Student: The target is tryptophan synthase subunit alpha from Actinomadura: MSSPDELIRLSPDEAFVLYDFAHRLVLDISAKEVEAIFEDRGEWMALSSVLGQLETRLPQIFMPDYRERLHAARVRLRPLGDQADEEYGADEGC

The starting minibinder is: LKRLKKEIKERKKWLEKRKKRTKDEDVKEMAIQQIKLANSIQLHIDFVEEYIEAGNTEQVNRTLANVLEQKALLDYGIEELKKL

Co-folded model of the target and the binder:
């Protein structure tokens, strides 16, 4: 009758960064922003399901140094690592 | 569900007080993360109610099981905060 579940494999860093992003997107967003980002309520509910499942898997949520650990995970996922911060293009001079 | 909603609201209230009273930035951040979890639990409980109203038994079971796991983690996190 119903199809089998789809399984997705995430590294610990991917799961942590995705959790933080999804939480902000689902719970910190205004009603106007919801309408701008999501085409249908089903999308919001699917993303919220992902968020809830991630929350049951991430001991990092409860540990101190959350922001430092999140930053490290983000840096490890970047192709350029910490060097991405150096490419800030606000220098209007030459 | 009503009792579960009440329990989450009480835990969130305790966490808000803990966040406000602490001078330790690590404890404050831990409290903030527990509040975020509590907010997520509240949202997922609302989804359980929506799925019940829609007659979607499969999603009721999936979502409620996740809510109970989320609540267990919230309770554990609060017990850890009490030690600090």
């Amino acid at each position: 009758m119903s199809s089998p579940d789809e399984l997705i494999r995430l590294s610990p860093d991917e799961a942590f960064v995705l959790y933080d992003f999804a939480h902000r997107l689902v719970l910190d967003i205004s009603a106007k922003e919801v309408e701008a980002i999501f085409e249908d309520r089903g999308e919001w509910m699917a993303l919220s399901s992902v968020l809830g499942q991630l929350e049951t898997r991430l001991p990092q949520i409860f540990m101190p140094d959350y922001r430092e650990r999140l930053h490290a995970a983000r840096v490890r996922l970047r192709p350029l690592g910490d060097q991405a911060d150096e490419e800030y293009g606000a220098d209007e001079g030459c | 569900l009503k009792r579960l909603k009440k329990e989450i609201k009480e835990r969130k209230k305790w966490l808000e007080k803990r966040k406000k009273r602490t001078k330790d930035e690590d404890v404050k951040e831990m409290a903030i993360q527990q509040i975020k979890l509590a907010n997520s639990i509240q949202l997922h409980i609302d989804f359980v109610e929506e799925y019940i109203e829609a007659g979607n038994t499969e999603q009721v079971n999936r979502t409620l099981a996740n809510v109970l796991e989320q609540k267990a983690l919230l309770d554990y996190g609060i017990e850890e905060l009490k030690k600090l």

Tutor: Every structure and binding outcome here comes from computation rather than experiment.

Student: Binder Leu43 rests against target Leu27 and Trp44. True or false: Leu43→Pro would cost some binding.

Tutor: True, predicted binding falls sharply, and no reliable bound arrangement emerges. Proline probably disrupts the binder's second helix. The starting design remains our template, the best design so far.

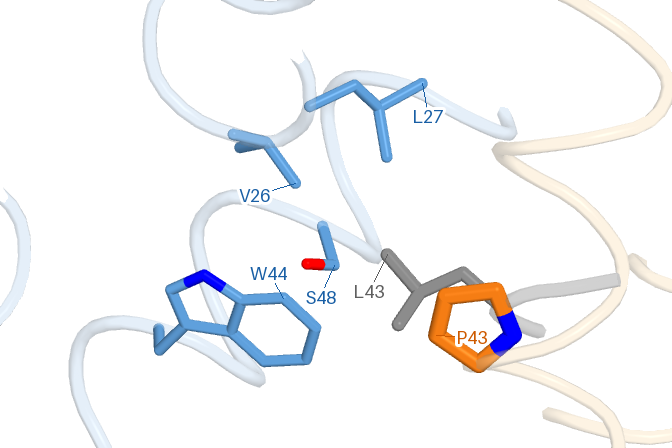
Leu43→Pro, with the old side chain gray, the new one orange, and target Val26, Leu27, Trp44 and Ser48 blue. In every panel, a dashed line is a polar contact in that particular model; the description keeps to bonds found in a majority of the models.

Student: Binder Lys36 forms a salt bridge with target Asp20 and meets His23 through packing and a backbone hydrogen bond. Rate Lys36→Ile: helps, hurts, or neutral?

Tutor: Neutral in the prediction, so the template stays. Isoleucine still touches His23, suggesting that the lost polar contacts are dispensable.

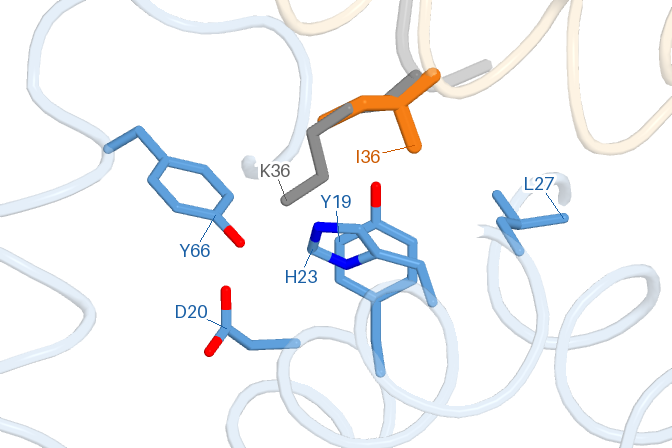
Lys36→Ile beside target Asp20 and His23.

Student: Binder Ser40 hydrogen-bonds to target Glu55. I need a binder at least as good as the template. Does Ser40→Tyr clear that bar?

Tutor: No, it is predicted to fall far short. No trustworthy complex emerges, perhaps because the ring cannot fit where serine sits.

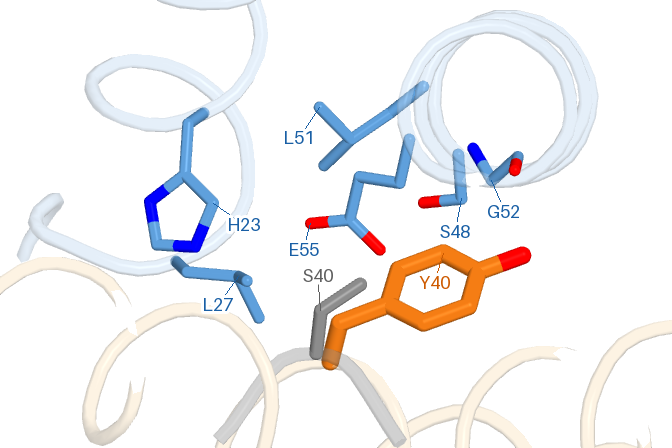
Ser40→Tyr near target Leu51, Gly52 and Glu55.

Student: Binder Phe47 lies against target Trp44, Met45 and Ser48. Does Phe47→Gly retain, exceed, or fall short of the template's binding?

Tutor: It retains the predicted binding, and the template stays. Glycine only grazes Met45, so the ring apparently contributes little overall.

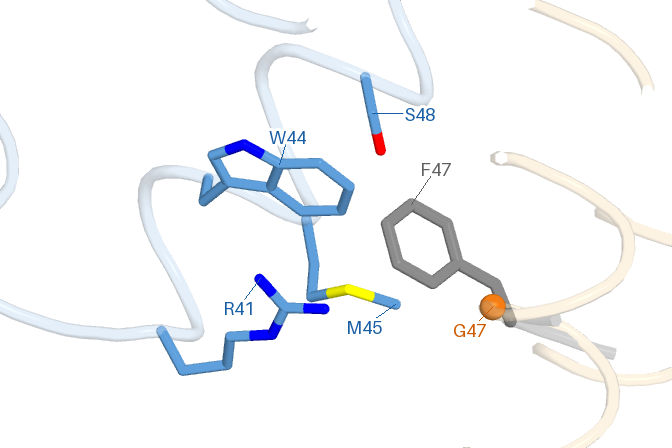
Phe47→Gly with target Trp44, Met45 and Ser48.

Student: Gly77, in the binder's third helix, has no stable target contact. Is Gly77→Leu likely to gain or lose affinity?

Tutor: A large gain is predicted. Leucine reaches target Phe62, probably burying hydrophobic surface while steadying the helix better than glycine. This variant becomes the template.

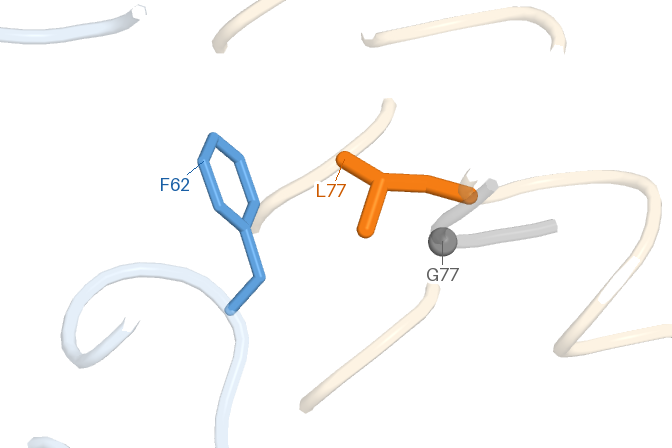
Gly77→Leu beside target Phe62.

Student: Binder Lys36 touches target His23, Leu43 meets target Leu27 and Trp44, and Asn66 hydrogen-bonds to target Gly52's backbone. Which way does Lys36→Arg + Leu43→Phe + Asn66→Gln shift affinity?

Tutor: Downward, by prediction. Arginine bonds to target Asp20, His23 and Tyr66, phenylalanine adds target Val26, and glutamine adds target Gln53. These extra contacts don't explain the drop, and no mutation can be singled out.

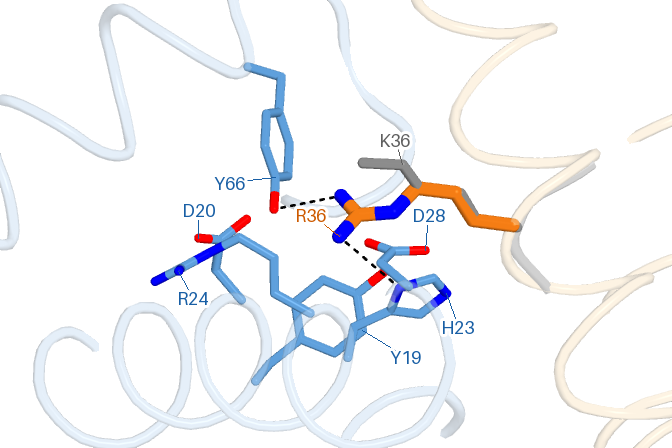
Lys36→Arg with target Asp20, His23 and Tyr66.

Student: Binder His44 sits against target Ser48 and hydrogen-bonds to its backbone. True or false: His44→Gln would cost some binding.

Tutor: True, modelled binding weakens. Glutamine keeps both interactions, so the contacts leave the loss unexplained.

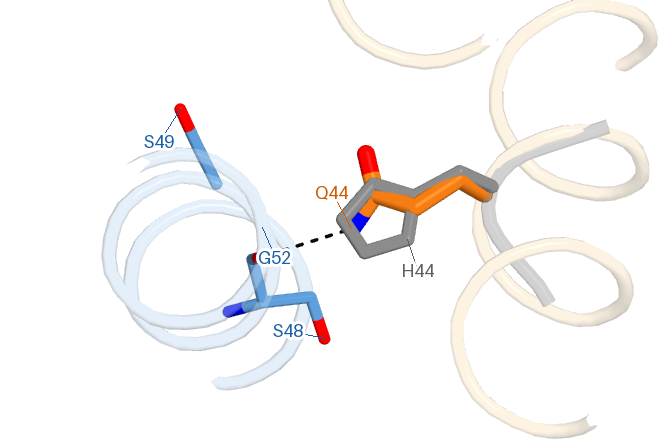
His44→Gln near target Ser48, Ser49 and Gly52.

Student: Binder Phe47 still covers target Trp44, Met45 and Ser48. Does Phe47→Asn help, hurt, or make no difference?

Tutor: It helps predicted binding and joins the template. Asparagine keeps contact with Met45 and hydrogen-bonds to Ser48. Since glycine merely matches phenylalanine, the gain plausibly comes from that bond rather than from removing bulk.

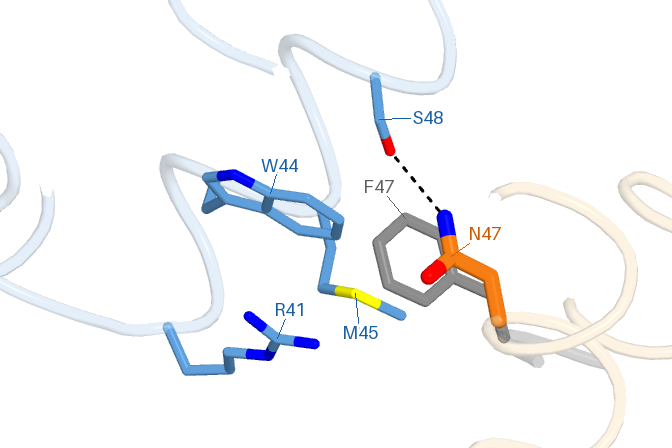
Phe47→Asn with target Trp44, Met45 and Ser48.

Student: Binder Leu77 leans on target Phe62. Is Leu77→Met at least as good as the template?

Tutor: No, its computed binding falls far short. Methionine still reaches Phe62, though binder Arg62 loses its hydrogen bond to target Ser3's backbone. The more flexible side chain may fit the ring less snugly.

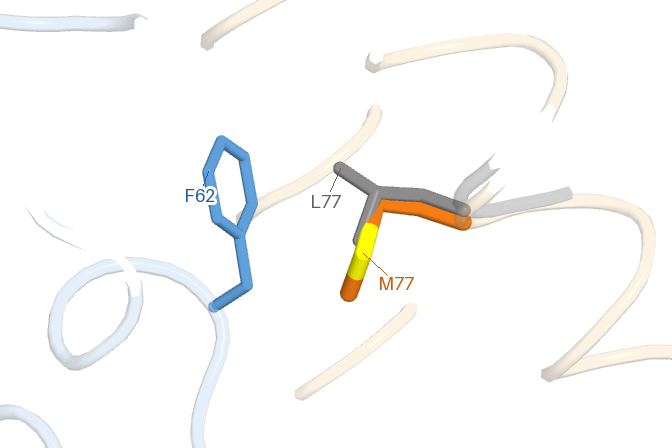
Leu77→Met beside target Phe62.

Student: Binder Glu58 brushes target Ser2 and Ser3, Leu73 contacts target Thr56 and Phe62, and Leu77 shares Phe62. Does Glu58→Asn + Leu73→Asn + Leu77→Trp retain, exceed, or fall short of the template's binding?

Tutor: It falls far short in the prediction. Asn58 has no lasting contact, Asn73 bonds to target Glu55's backbone, and Trp77 spreads over target Pro59, Phe62 and Met63. Losing the fit of both leucines may outweigh these additions.

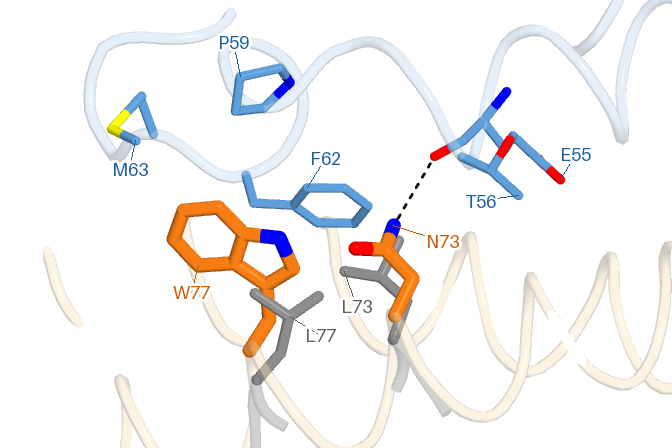
Leu73→Asn + Leu77→Trp with target Glu55, Thr56, Pro59, Phe62 and Met63.

Student: With binder Leu77 against target Phe62, is Leu77→Ile likely to gain or lose affinity?

Tutor: A large loss is expected. Isoleucine touches Phe62, but contacts shift elsewhere, with binder Leu73 leaving target Thr56. Together with methionine, this suggests that shape matters here beyond hydrophobicity.

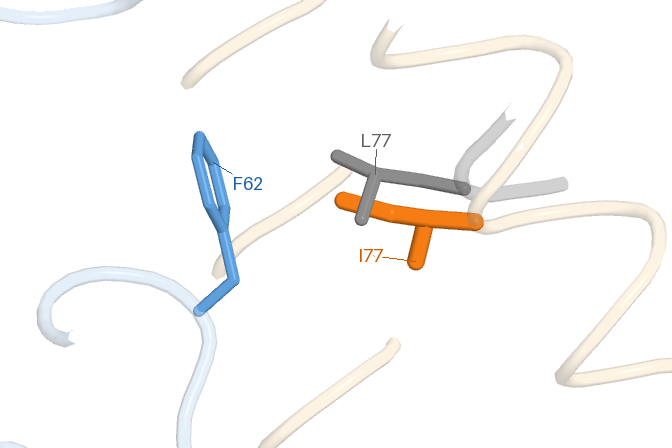
Leu77→Ile beside target Phe62.

Student: Binder Glu29 touches target Pro64, Gln33 meets target Phe62 and Tyr66, and Gln34 skims Phe62. Predict how Glu29→Met + Gln33→Arg + Gln34→Arg shifts affinity.

Tutor: Upward; predicted affinity rises, and all three enter the template. Met29 stays on Pro64. Arg33 hydrogen-bonds to target Tyr19, Tyr66 and the Ile61 backbone, and Arg34 to the Phe62 backbone. Long hydrogen-bond donors seem to suit these oxygen atoms, though no mutation earns individual credit.

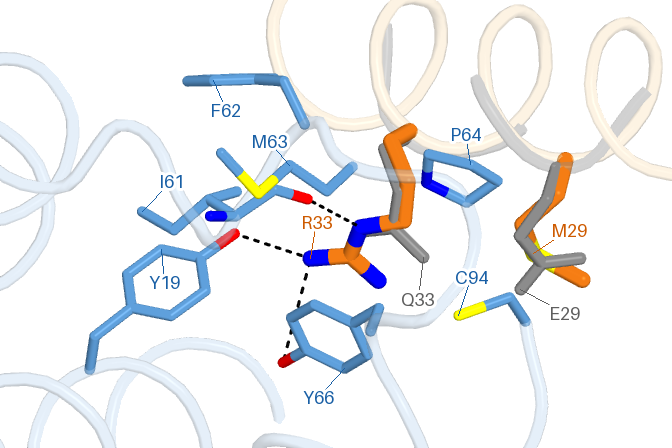
Gln33→Arg + Glu29→Met with target Tyr19, Ile61, Phe62, Pro64 and Tyr66.

Student: Binder Glu50 forms a salt bridge with target Arg41. True or false: Glu50→Gln would cost some binding.

Tutor: False; predicted binding holds, and the template keeps Glu50. Glutamine only brushes target Arg41 and Met45. The bridge may be worth little because water competes for its charges.

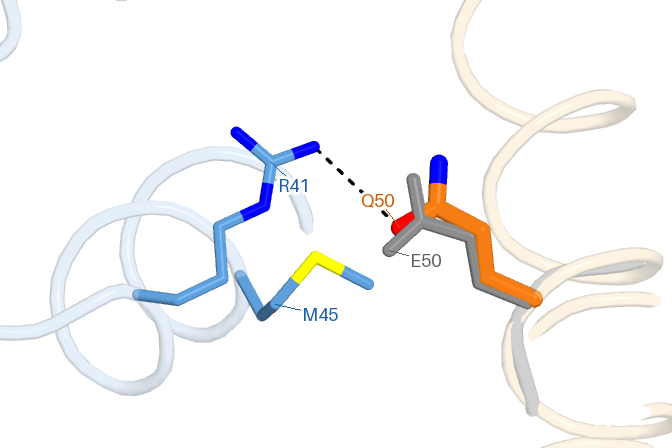
Glu50→Gln near target Arg41 and Met45.

Student: Binder Met29 touches target Pro64, Arg33 bonds to target Tyr19, Ile61 and Tyr66, and Gln70 bonds to target Glu55. How do you rate Met29→Gln + Arg33→Gln + Gln70→Arg?

Tutor: It hurts modelled binding. Gln29 keeps Pro64 and Arg70 gains a salt bridge with Glu55, but Gln33 lacks arginine's hydrogen bonds. That trade may be unfavorable.

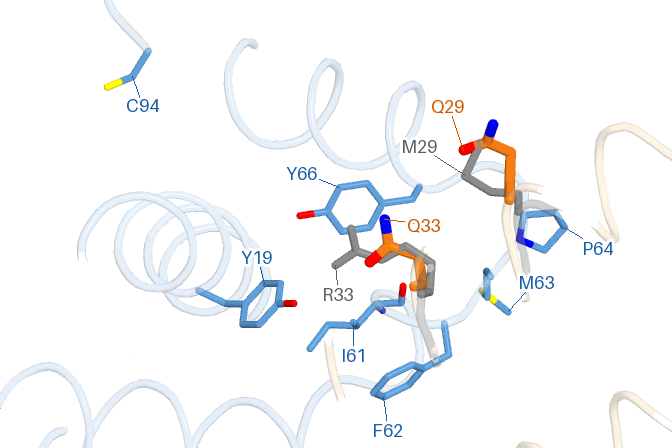
Arg33→Gln + Met29→Gln with target Tyr19, Ile61, Pro64 and Tyr66.

Student: Binder Asp26 touches target Pro64, Leu37 meets target Glu55 and Phe62, and Leu43 nestles against target Val26, Leu27 and Trp44. Does Asp26→Lys + Leu37→His + Leu43→Trp at least match the template?

Tutor: No, predicted binding falls short. Those contacts persist, and His37 and Trp43 hydrogen-bond to target Glu55 and Ser48, respectively. However, binder Asn47 loses its bond to Ser48, and binder Arg33 its bond to target Tyr66, so the new residues may disturb existing interactions.

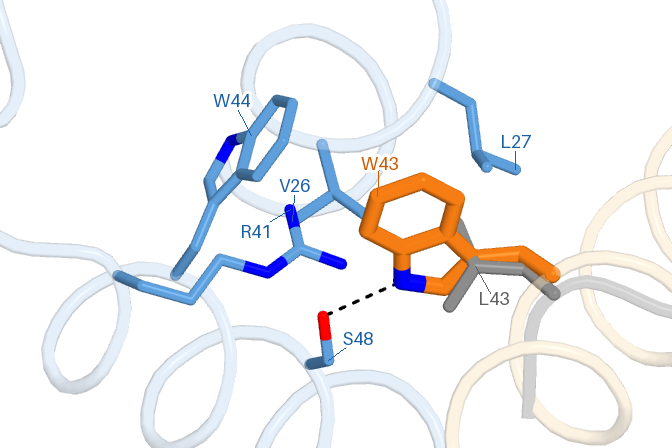
Leu43→Trp with target Val26, Leu27, Trp44 and Ser48.

Student: Binder Asn39 grazes target Leu27, Tyr51 rests on target Met45, and Leu73 contacts target Thr56 and Phe62. Does Asn39→Ser + Tyr51→Phe + Leu73→Glu retain, exceed, or fall short of the template's binding?

Tutor: It is predicted to fall far short. Ser39 and Phe51 keep similar contacts, while Glu73 hardly reaches either partner. A charge beside Phe62 is a plausible cause, though it isn't tested alone.

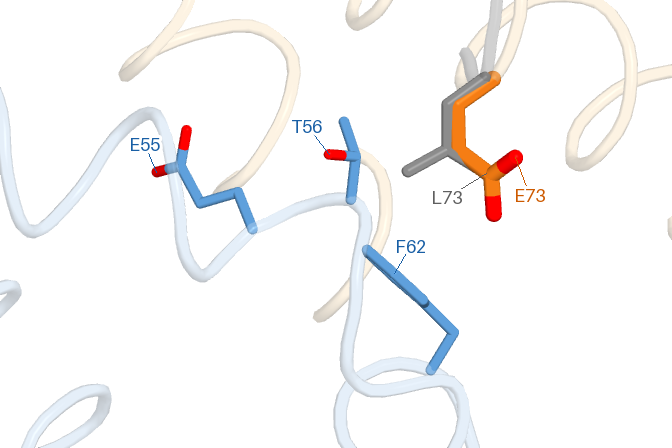
Leu73→Glu near target Glu55, Thr56 and Phe62.

Student: Binder Arg33 bonds to target Tyr19, Ile61 and Tyr66, His44 bonds to target Ser48, and Leu77 meets target Phe62. Is Arg33→Ile + His44→Ser + Leu77→Tyr likely to gain or lose affinity?

Tutor: Computed affinity drops steeply. Ile33 and Tyr77 touch only Phe62, and Ser44 makes no consistent contact. Lost hydrogen bonds and altered packing could both contribute.

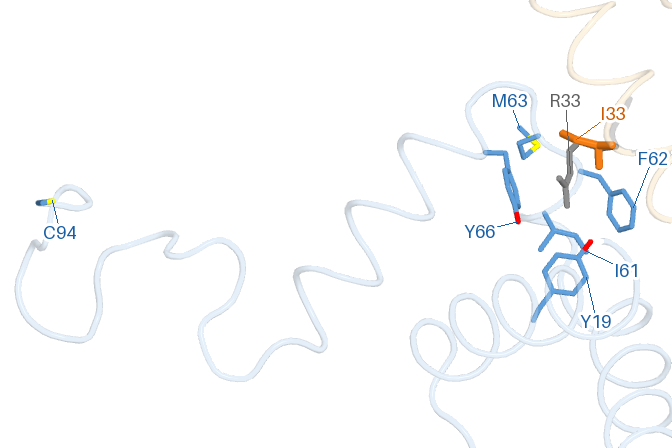
Arg33→Ile with target Tyr19, Ile61, Phe62 and Tyr66.

Student: Which design comes out best overall?

Tutor: The one carrying Glu29→Met + Gln33→Arg + Gln34→Arg + Phe47→Asn + Gly77→Leu. It is predicted to bind far better than the start, with a confidently modelled interface: LKRLKKEIKERKKWLEKRKKRTKDEDVKMMAIRRIKLANSIQLHIDNVEEYIEAGNTEQVNRTLANVLEQKALLDYLIEELKKL

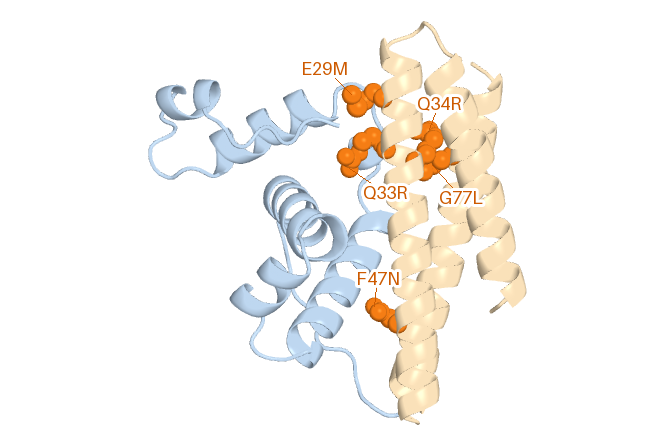
The final complex, with the target pale blue, the binder pale orange, and side chains that differ from the start as orange spheres.

Student: What does this target want from a binder?

Tutor: The predictions favor well-fitted hydrophobic contact around target Phe62, most clearly from leucine at binder position 77 and probably at 73. They also favor polar partners for target Ser48, namely binder Asn47 and His44. Binder Met29, Arg33 and Arg34 are favored as a group, with methionine against target Pro64 and the arginines bonding to the nearby backbone and tyrosines. Binder position 40 seems to need a small side chain such as serine, while Leu43 suits the target's Val26, Leu27 and Trp44 patch.

The salt bridges from binder Lys36 and Glu50 appear optional. The predictions argue against proline at binder position 43, tyrosine at 40, glutamine at 44, methionine or isoleucine at 77 and, less certainly, polar residues at 73. They also warn against choosing a larger side chain simply because it adds contacts.